# Reading a nanobody interface on the NAS-39 CUB domain

Our target is a CUB domain from NAS-39, a zinc metalloproteinase of Caenorhabditis elegans.

Target sequence: CGGYLKASNGSISSPNFPEMYPNSKTCIWEIEAPDGYHIFLNFTKFNVEGMKTECAYDYVKIGDSEKLCGEYHEALLFTTPRNRVRIEFSSDSSVERDGFFANFIAD

The binder is a nanobody of 118 residues, numbered sequentially rather than by an antibody scheme.

Starting sequence: QVQLVETGGGLVQAGGSLRLSCATSGFIIIFVPMGWYRQAPGKERELVASITYSGNTNYADSVKGRFTISRDNAKNTISLEMNSLKPDDTAVYYCNILGKRHRGLFNWGQGTQVTVSS

Computed backbone of the complex, before any changes:
Amino acid sequence: CGGYLKASNGSISSPNFPEMYPNSKTCIWEIEAPDGYHIFLNFTKFNVEGMKTECAYDYVKIGDSEKLCGEYHEALLFTTPRNRVRIEFSSDSSVERDGFFANFIAD
Amino acid sequence: QVQLVETGGGLVQAGGSLRLSCATSGFIIIFVPMGWYRQAPGKERELVASITYSGNTNYADSVKGRFTISRDNAKNTISLEMNSLKPDDTAVYYCNILGKRHRGLFNWGQGTQVTVSS
């Protein structure tokens, strides 16, 4: 999981998506769009273990954002400040959820 | 569809202050470029303040020095601080994404009425 993505569009997801993600996993994506573009991220599925106020266990982090966790039934939308973004997914040793799926597009 | 909810309007005397707030239900809009717009009766909706991806702000000449747009990512809100209000600021105020490429995803809310009496 993870990797370097130099593209104008694509997708990322938790490992095993749409099945539950594994324990004790760390995935790191680096997405690079052309110079002068921003990256618009649309998380159409998001269910990551944790309390939304704390995310002490499992989380997704987008660039310098606070950690994200919990279950969202509506889309999570982000625009990056630059043409490159690091996205981190981390799961601890217990409790799995369905994970996430996100589309991205340079715009 | 993203639903945008504006609050904080009201009736205020000229020279007064108000703080508007823009929130969504169940969405996280982090670093999404946002603007505050206003529409007075019989006029077209106009952009009065905006905040970009990097936090840079821009203002219409008619509100410069009086209005301040800010973003609170922890609360998932966009705010407009309005000071030194004038009767000409009377309008319904709306928040939305800047530009039109994602407008199909971001519907206009009902807005919040600001009325400034002389």

The site on the target takes in strand residues F40, N42, L76 to T79 and N103 to D107, along with loop residues E66, L68, Y72, E74 and A75. Every structure and outcome we discuss comes from computational prediction of the interface, and none is measured. Our starting design, which has no reliable binding pose, begins as the current lead.

## Trial 1: F27->N

We begin in CDR1 with F27->N, and predicted affinity is essentially unchanged. An aromatic ring becomes a small polar amide, but neither version docks convincingly, so we keep the starting design.

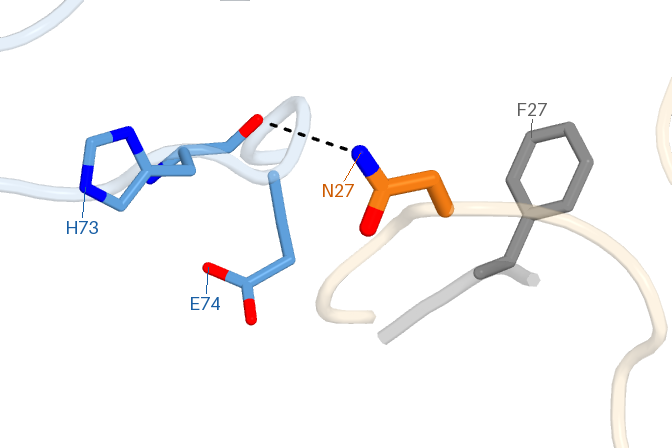
F27->N near target H73 and E74, with the old binder laid onto the new pose; in close-ups, old side chains are gray, new ones orange and target residues blue. The close-ups each come from a single predicted structure, whose polar contacts are dashed; the text counts only contacts that most of the models share.

## Trial 2: F27->L, I30->T, Y53->L

With F27->L and I30->T in CDR1 and Y53->L in CDR2, predicted affinity decreases. All three side chains shrink, and with no trustworthy pose we cannot tell which matters.

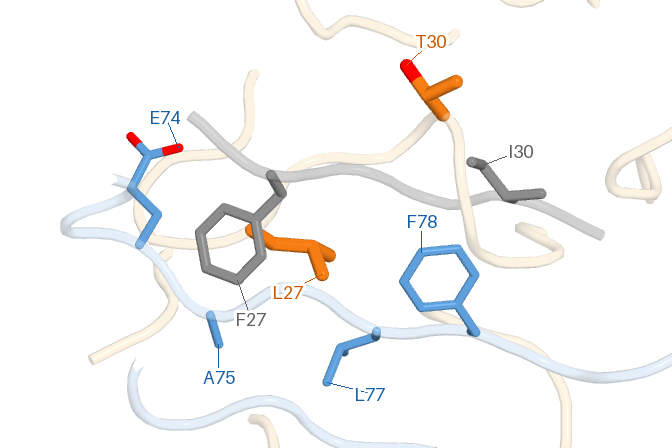
F27->L and I30->T near target E74, A75, L77 and F78.

## Trial 3: I29->F

The CDR1 substitution I29->F is predicted to destabilize the complex. An aromatic ring replaces a branched side chain, but the docking remains too uncertain to explain the loss.

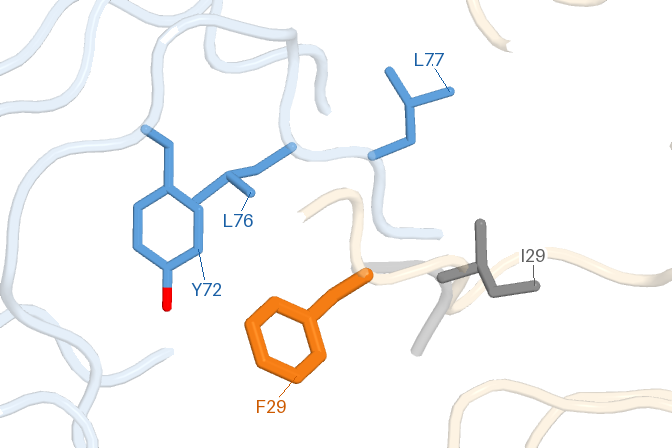
I29->F near target Y72, L76 and L77.

## Trial 4: R101->Y

In CDR3, R101->Y leaves predicted affinity about level. Trading a positive charge for an aromatic ring does not settle the pose, and we set it aside.

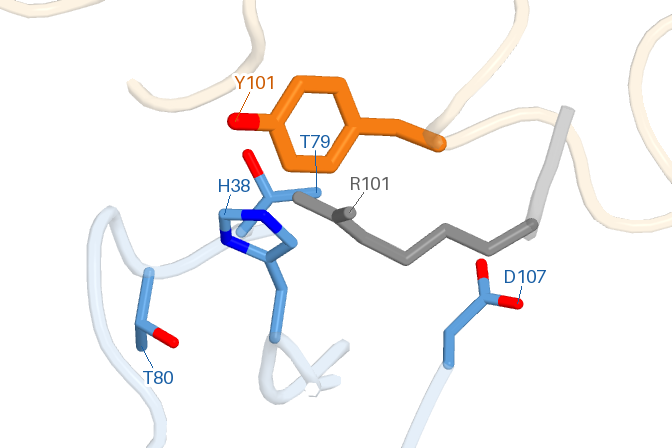
R101->Y near target H38, T79, T80 and D107, with the old binder laid onto the new pose.

## Trial 5: G26->L, P33->R, R101->L

Combine G26->L and P33->R in CDR1 with R101->L in CDR3, and predicted affinity is lower. Removing a glycine and a proline could reshape CDR1, but there are still no dependable contacts to consult.

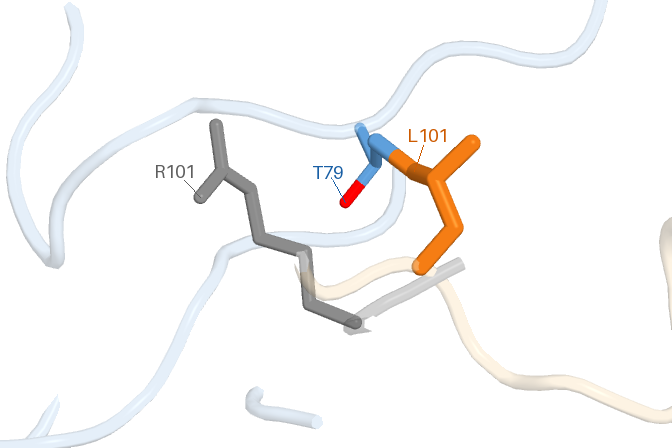
R101->L near target T79, with the old binder laid onto the new pose.

## Trial 6: I28->T, I30->R, P33->A

Together, the CDR1 substitutions I28->T, I30->R and P33->A are predicted to stabilize the complex, and this becomes the current lead. Now we have a pose to read. Binder R30 forms a salt bridge with target E66, which isoleucine could never do. The backbone of binder A33 hydrogen-bonds to target T79, while binder T28 just grazes target A75 and L76.

Alanine restores the backbone NH that proline lacks, which may help CDR1 lie along the target strand. The three arrive together, though, so they share the credit.

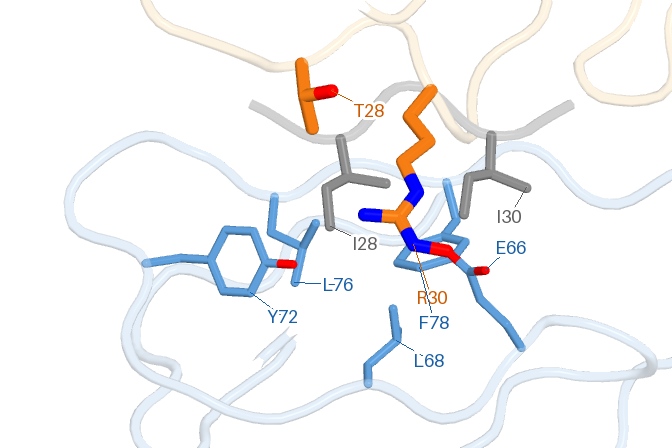
I28->T and I30->R near target E66, L68, Y72, L76 and F78.

## Trial 7: G26->I

At the start of CDR1, G26->I lowers predicted affinity. In the current lead, this glycine makes a backbone-to-backbone hydrogen bond with target A75. With isoleucine the pose becomes unreliable, perhaps because a bulky side chain does not fit that arrangement.

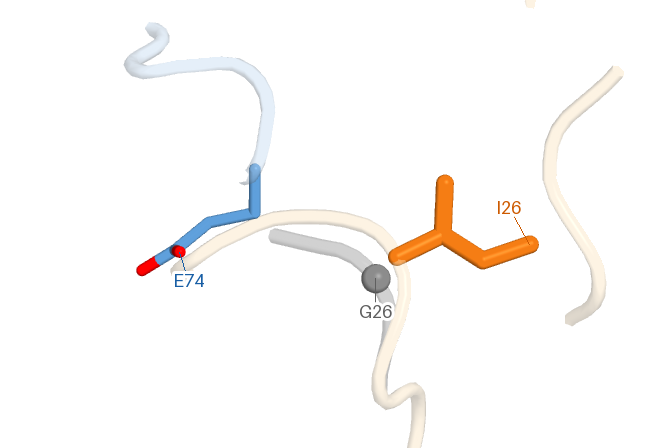
G26->I beside target E74.

## Trial 8: G26->L

Predicted affinity also decreases with G26->L. Leucine branches farther from the backbone, yet the pose that held the bond to target A75 again becomes uncertain. This suggests a need for glycine's small size or backbone freedom, so G26 stays.

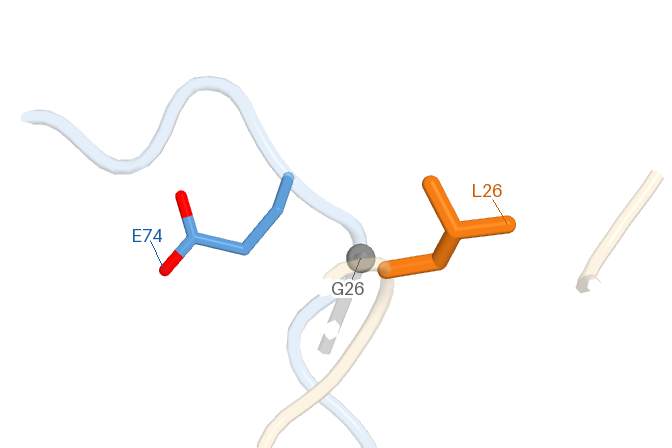
G26->L beside target E74.

## Trial 9: R103->F

Back in CDR3, R103->F makes predicted affinity much higher, and we carry it forward. The arginine has no lasting contact with the target. The phenylalanine nestles against target F40, N42, N103, F104 and I105.

Because this is a single substitution, we can assign the gain to it. The likely reason is that a flat, nonpolar ring covers this largely hydrophobic patch better than a flexible, charged chain can.

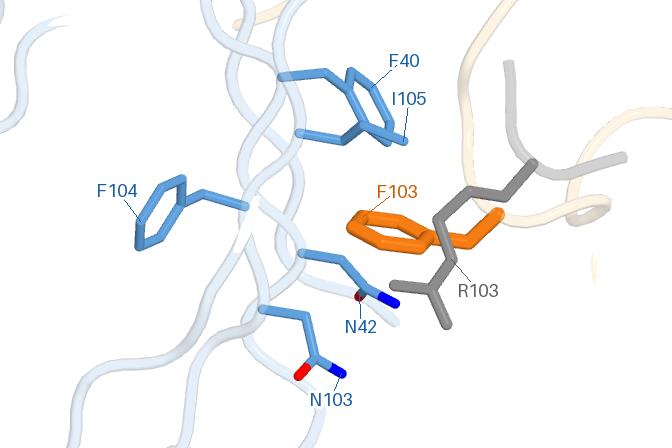
R103->F against target F40, N42, N103, F104 and I105.

## Trial 10: Y53->S

Predicted affinity increases with Y53->S in CDR2, and the serine joins the current lead. The tyrosine only brushes target T79, and the serine makes no consistent contact. The ring may be slightly in the way, but the contacts do not explain the gain.

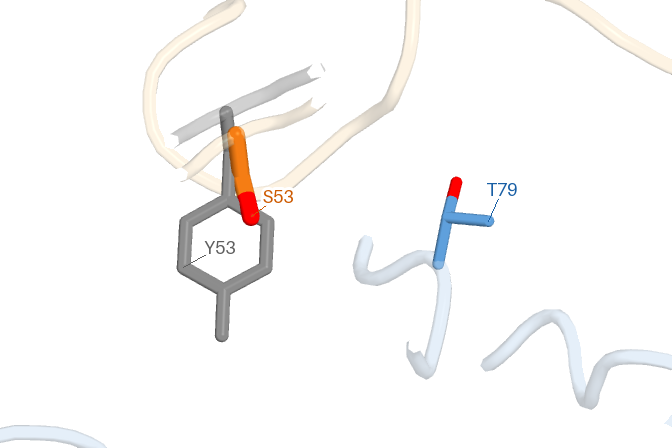
Y53->S near target T79.

## Trial 11: I29->F

We meet I29->F again, and this time it is predicted to stabilize the complex, so we keep it. Neither side chain holds a contact with the target. Its CDR1 neighbor T28, however, now rests against target Y72 and E74 and gains a backbone-to-backbone hydrogen bond with target A75.

The effect is probably indirect, with the ring helping to shape the loop. The same substitution lowers predicted affinity in the starting design, so its value appears to depend on the residues around it.

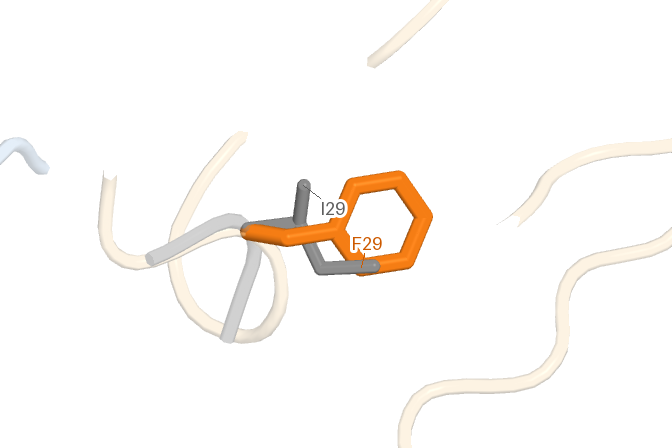
I29->F, with no target residue close enough to be drawn.

## Trial 12: T28->N, K100->Y, R101->H

With T28->N in CDR1 and K100->Y and R101->H in CDR3, predicted affinity decreases sharply. Binder N28 keeps the backbone pairing with target A75, but loses threonine's packing on target E74 and its side-chain hydrogen bonds to the backbone of target A75 and L77. Binder G26 and F27 lose contacts too.

In CDR3, binder K100 and R101 both make backbone hydrogen bonds to target D107, and R101 also lies against target I105 and bonds to the backbone of target A106. Their replacements barely engage the target. Binder H102 picks up target I105 and D107, apparently too little to compensate. With both loops disturbed, we cannot apportion the loss.

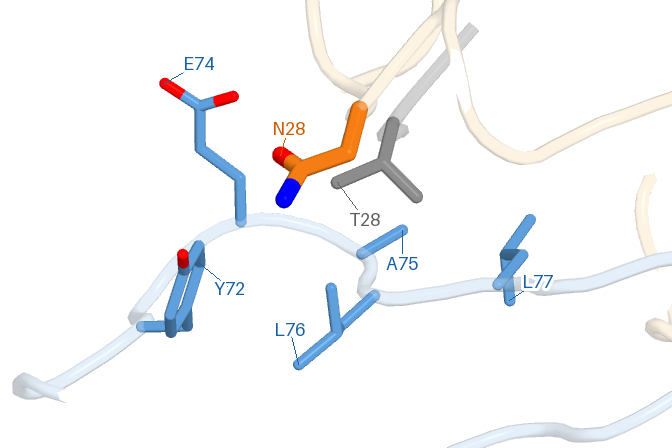
T28->N near target Y72, E74, A75, L76 and L77.

## Trial 13: G99->Y

The CDR3 substitution G99->Y has no clear effect on predicted affinity. The glycine only skims target D107, whereas the tyrosine hydrogen-bonds to target H38 and packs against H38, T79 and D107. Binder I97 and F106 also gain contacts, but binder V32 and A33 lose their packing on target F78 and T79. Gains in CDR3 seem to be offset in CDR1, and the current lead stands.

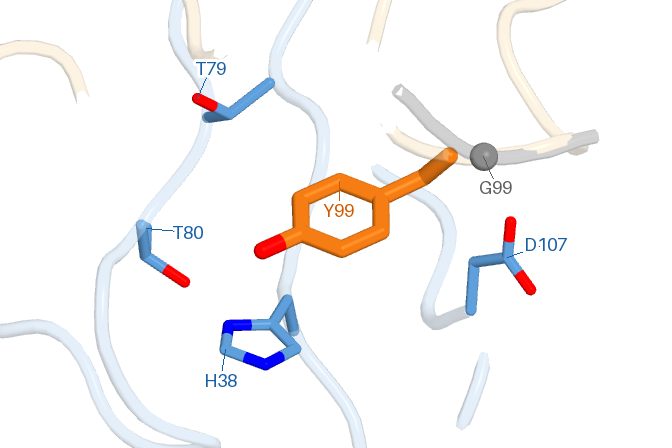
G99->Y near target H38, T79, T80 and D107.

## Trial 14: I97->F, L98->D, L105->G

Three CDR3 substitutions, I97->F, L98->D and L105->G, are predicted to destabilize the complex severely. Binder position 97 moves from target F40 to target L77, while G105 gives up the leucine's packing on L77. Binder D98, like the leucine, hardly reaches target D107, but it brings like charges near each other. Binder R101 and H102 also lose contacts. The loop probably loses its fit, though no single substitution can be blamed.

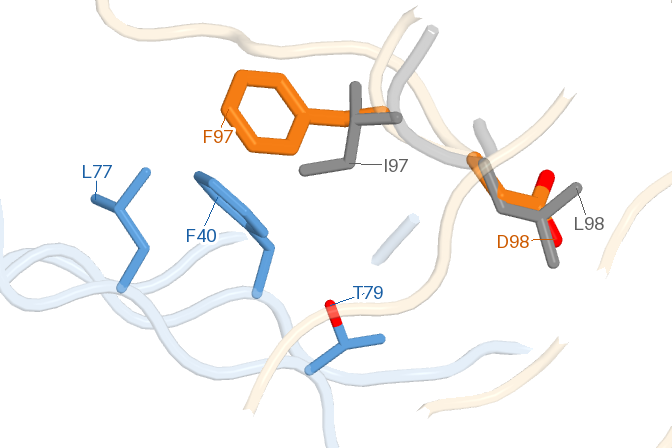
I97->F and L98->D near target F40, L77 and T79.

## Trial 15: G26->Q

Predicted affinity is far lower with G26->Q. The backbone bond to target A75 disappears, and the glutamine only grazes target E74 and A75. Binder F27 and T28 lose packing nearby, and new contacts from binder S53 and F106 do not appear to make up for it. A polar side chain thus fails here as the nonpolar ones do, again pointing to a need for glycine.

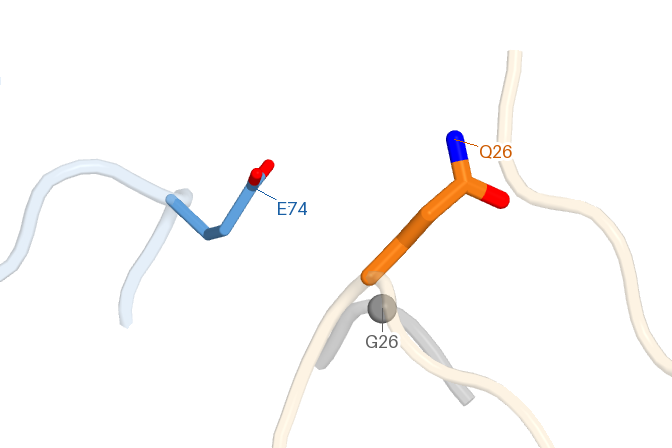
G26->Q beside target E74.

## Trial 16: F27->L, T28->R, V32->H

In CDR1, F27->L, T28->R and V32->H together bring a large decrease in predicted affinity. In the current lead, binder F27 packs against target A75 and L77, T28 bonds to their backbone, and V32 sits on target L77 and F78. The variant has no dependable pose. Larger, more polar side chains at 28 and 32 plausibly disrupt this close fit, but their effects are not separated.

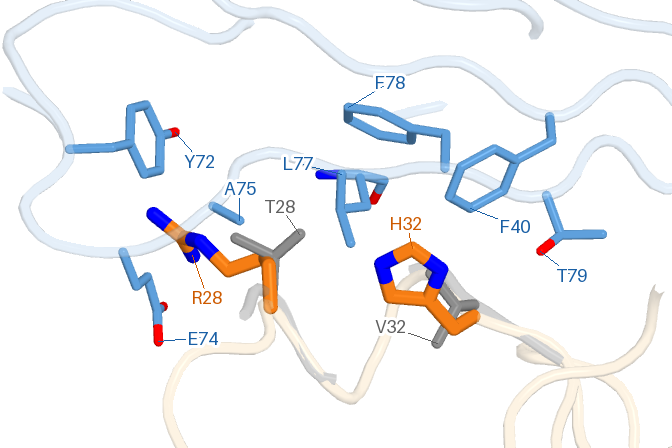
T28->R and V32->H near target F40, Y72, E74, A75, L77, F78 and T79, with the variant laid onto the earlier design's pose.

## Trial 17: T28->P, F31->Y, L105->I

With T28->P and F31->Y in CDR1 and L105->I in CDR3, predicted affinity is much lower, and the pose becomes uncertain. Proline lacks both threonine's hydroxyl and its backbone NH. Binder F31 lies against target E66, L68, L76 and F78, where an added hydroxyl may fit poorly, and isoleucine may not match the leucine's packing on target L77. Any of these could contribute.

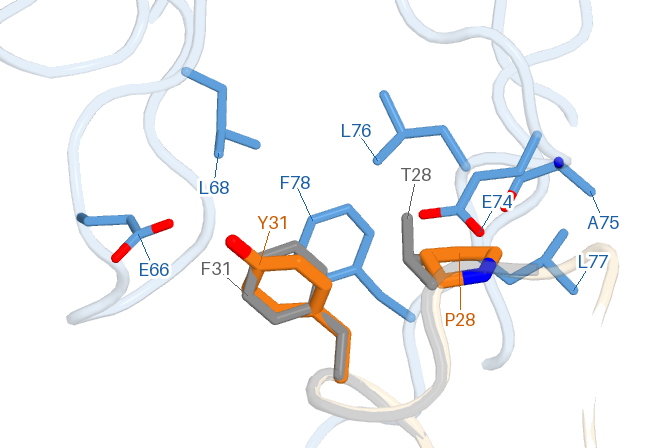
T28->P and F31->Y near target E66, L68, E74, A75, L76, L77 and F78, with the variant laid onto the earlier design's pose.

## The resulting design

The best design overall comes from trial 11 and carries I28->T, I29->F, I30->R, P33->A, Y53->S and R103->F. Its modelled interface is confident, and its predicted affinity is far higher than at the start.

Final sequence: QVQLVETGGGLVQAGGSLRLSCATSGFTFRFVAMGWYRQAPGKERELVASITSSGNTNYADSVKGRFTISRDNAKNTISLEMNSLKPDDTAVYYCNILGKRHFGLFNWGQGTQVTVSS

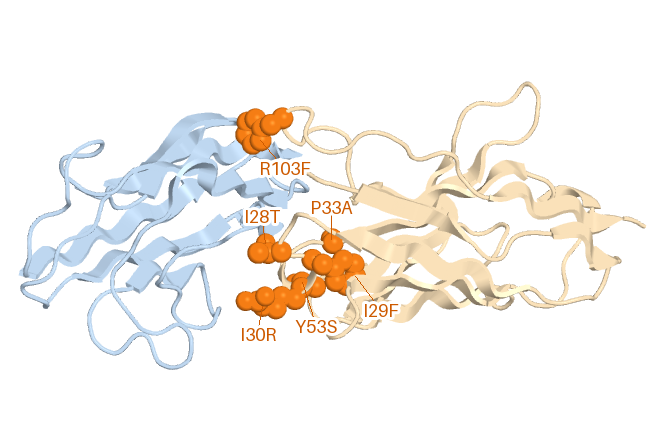
The whole final complex, with the target in pale blue, the binder in pale orange and side chains that differ from the start as orange spheres.

## What this target wants

The predictions favor a CDR1 that runs along target A75 to T79, held by backbone hydrogen bonds from binder positions 26, 28, 31 and 33. That means glycine at 26, threonine's small hydroxyl-bearing side chain at 28, and nonpolar packing from F27, F31, V32 and A33. Binder R30 supplies a positive charge opposite target E66. In this setting, phenylalanine at binder 29 and a small serine at 53 are favored without steady contacts of their own.

In CDR3, the clearest preference is for an aromatic ring at binder 103, on the patch around target F40 and I105. Binder I97 and H102 also cover target F40, binder L105 and F106 cover target L77, and binder K100 and R101 hold target D107 through their backbones.

The predictions argue against replacing binder G26 or leaving arginine at 103. Combinations that alter binder T28 or strip the nonpolar packing from CDR3 also fare badly, though their individual substitutions are not tested alone.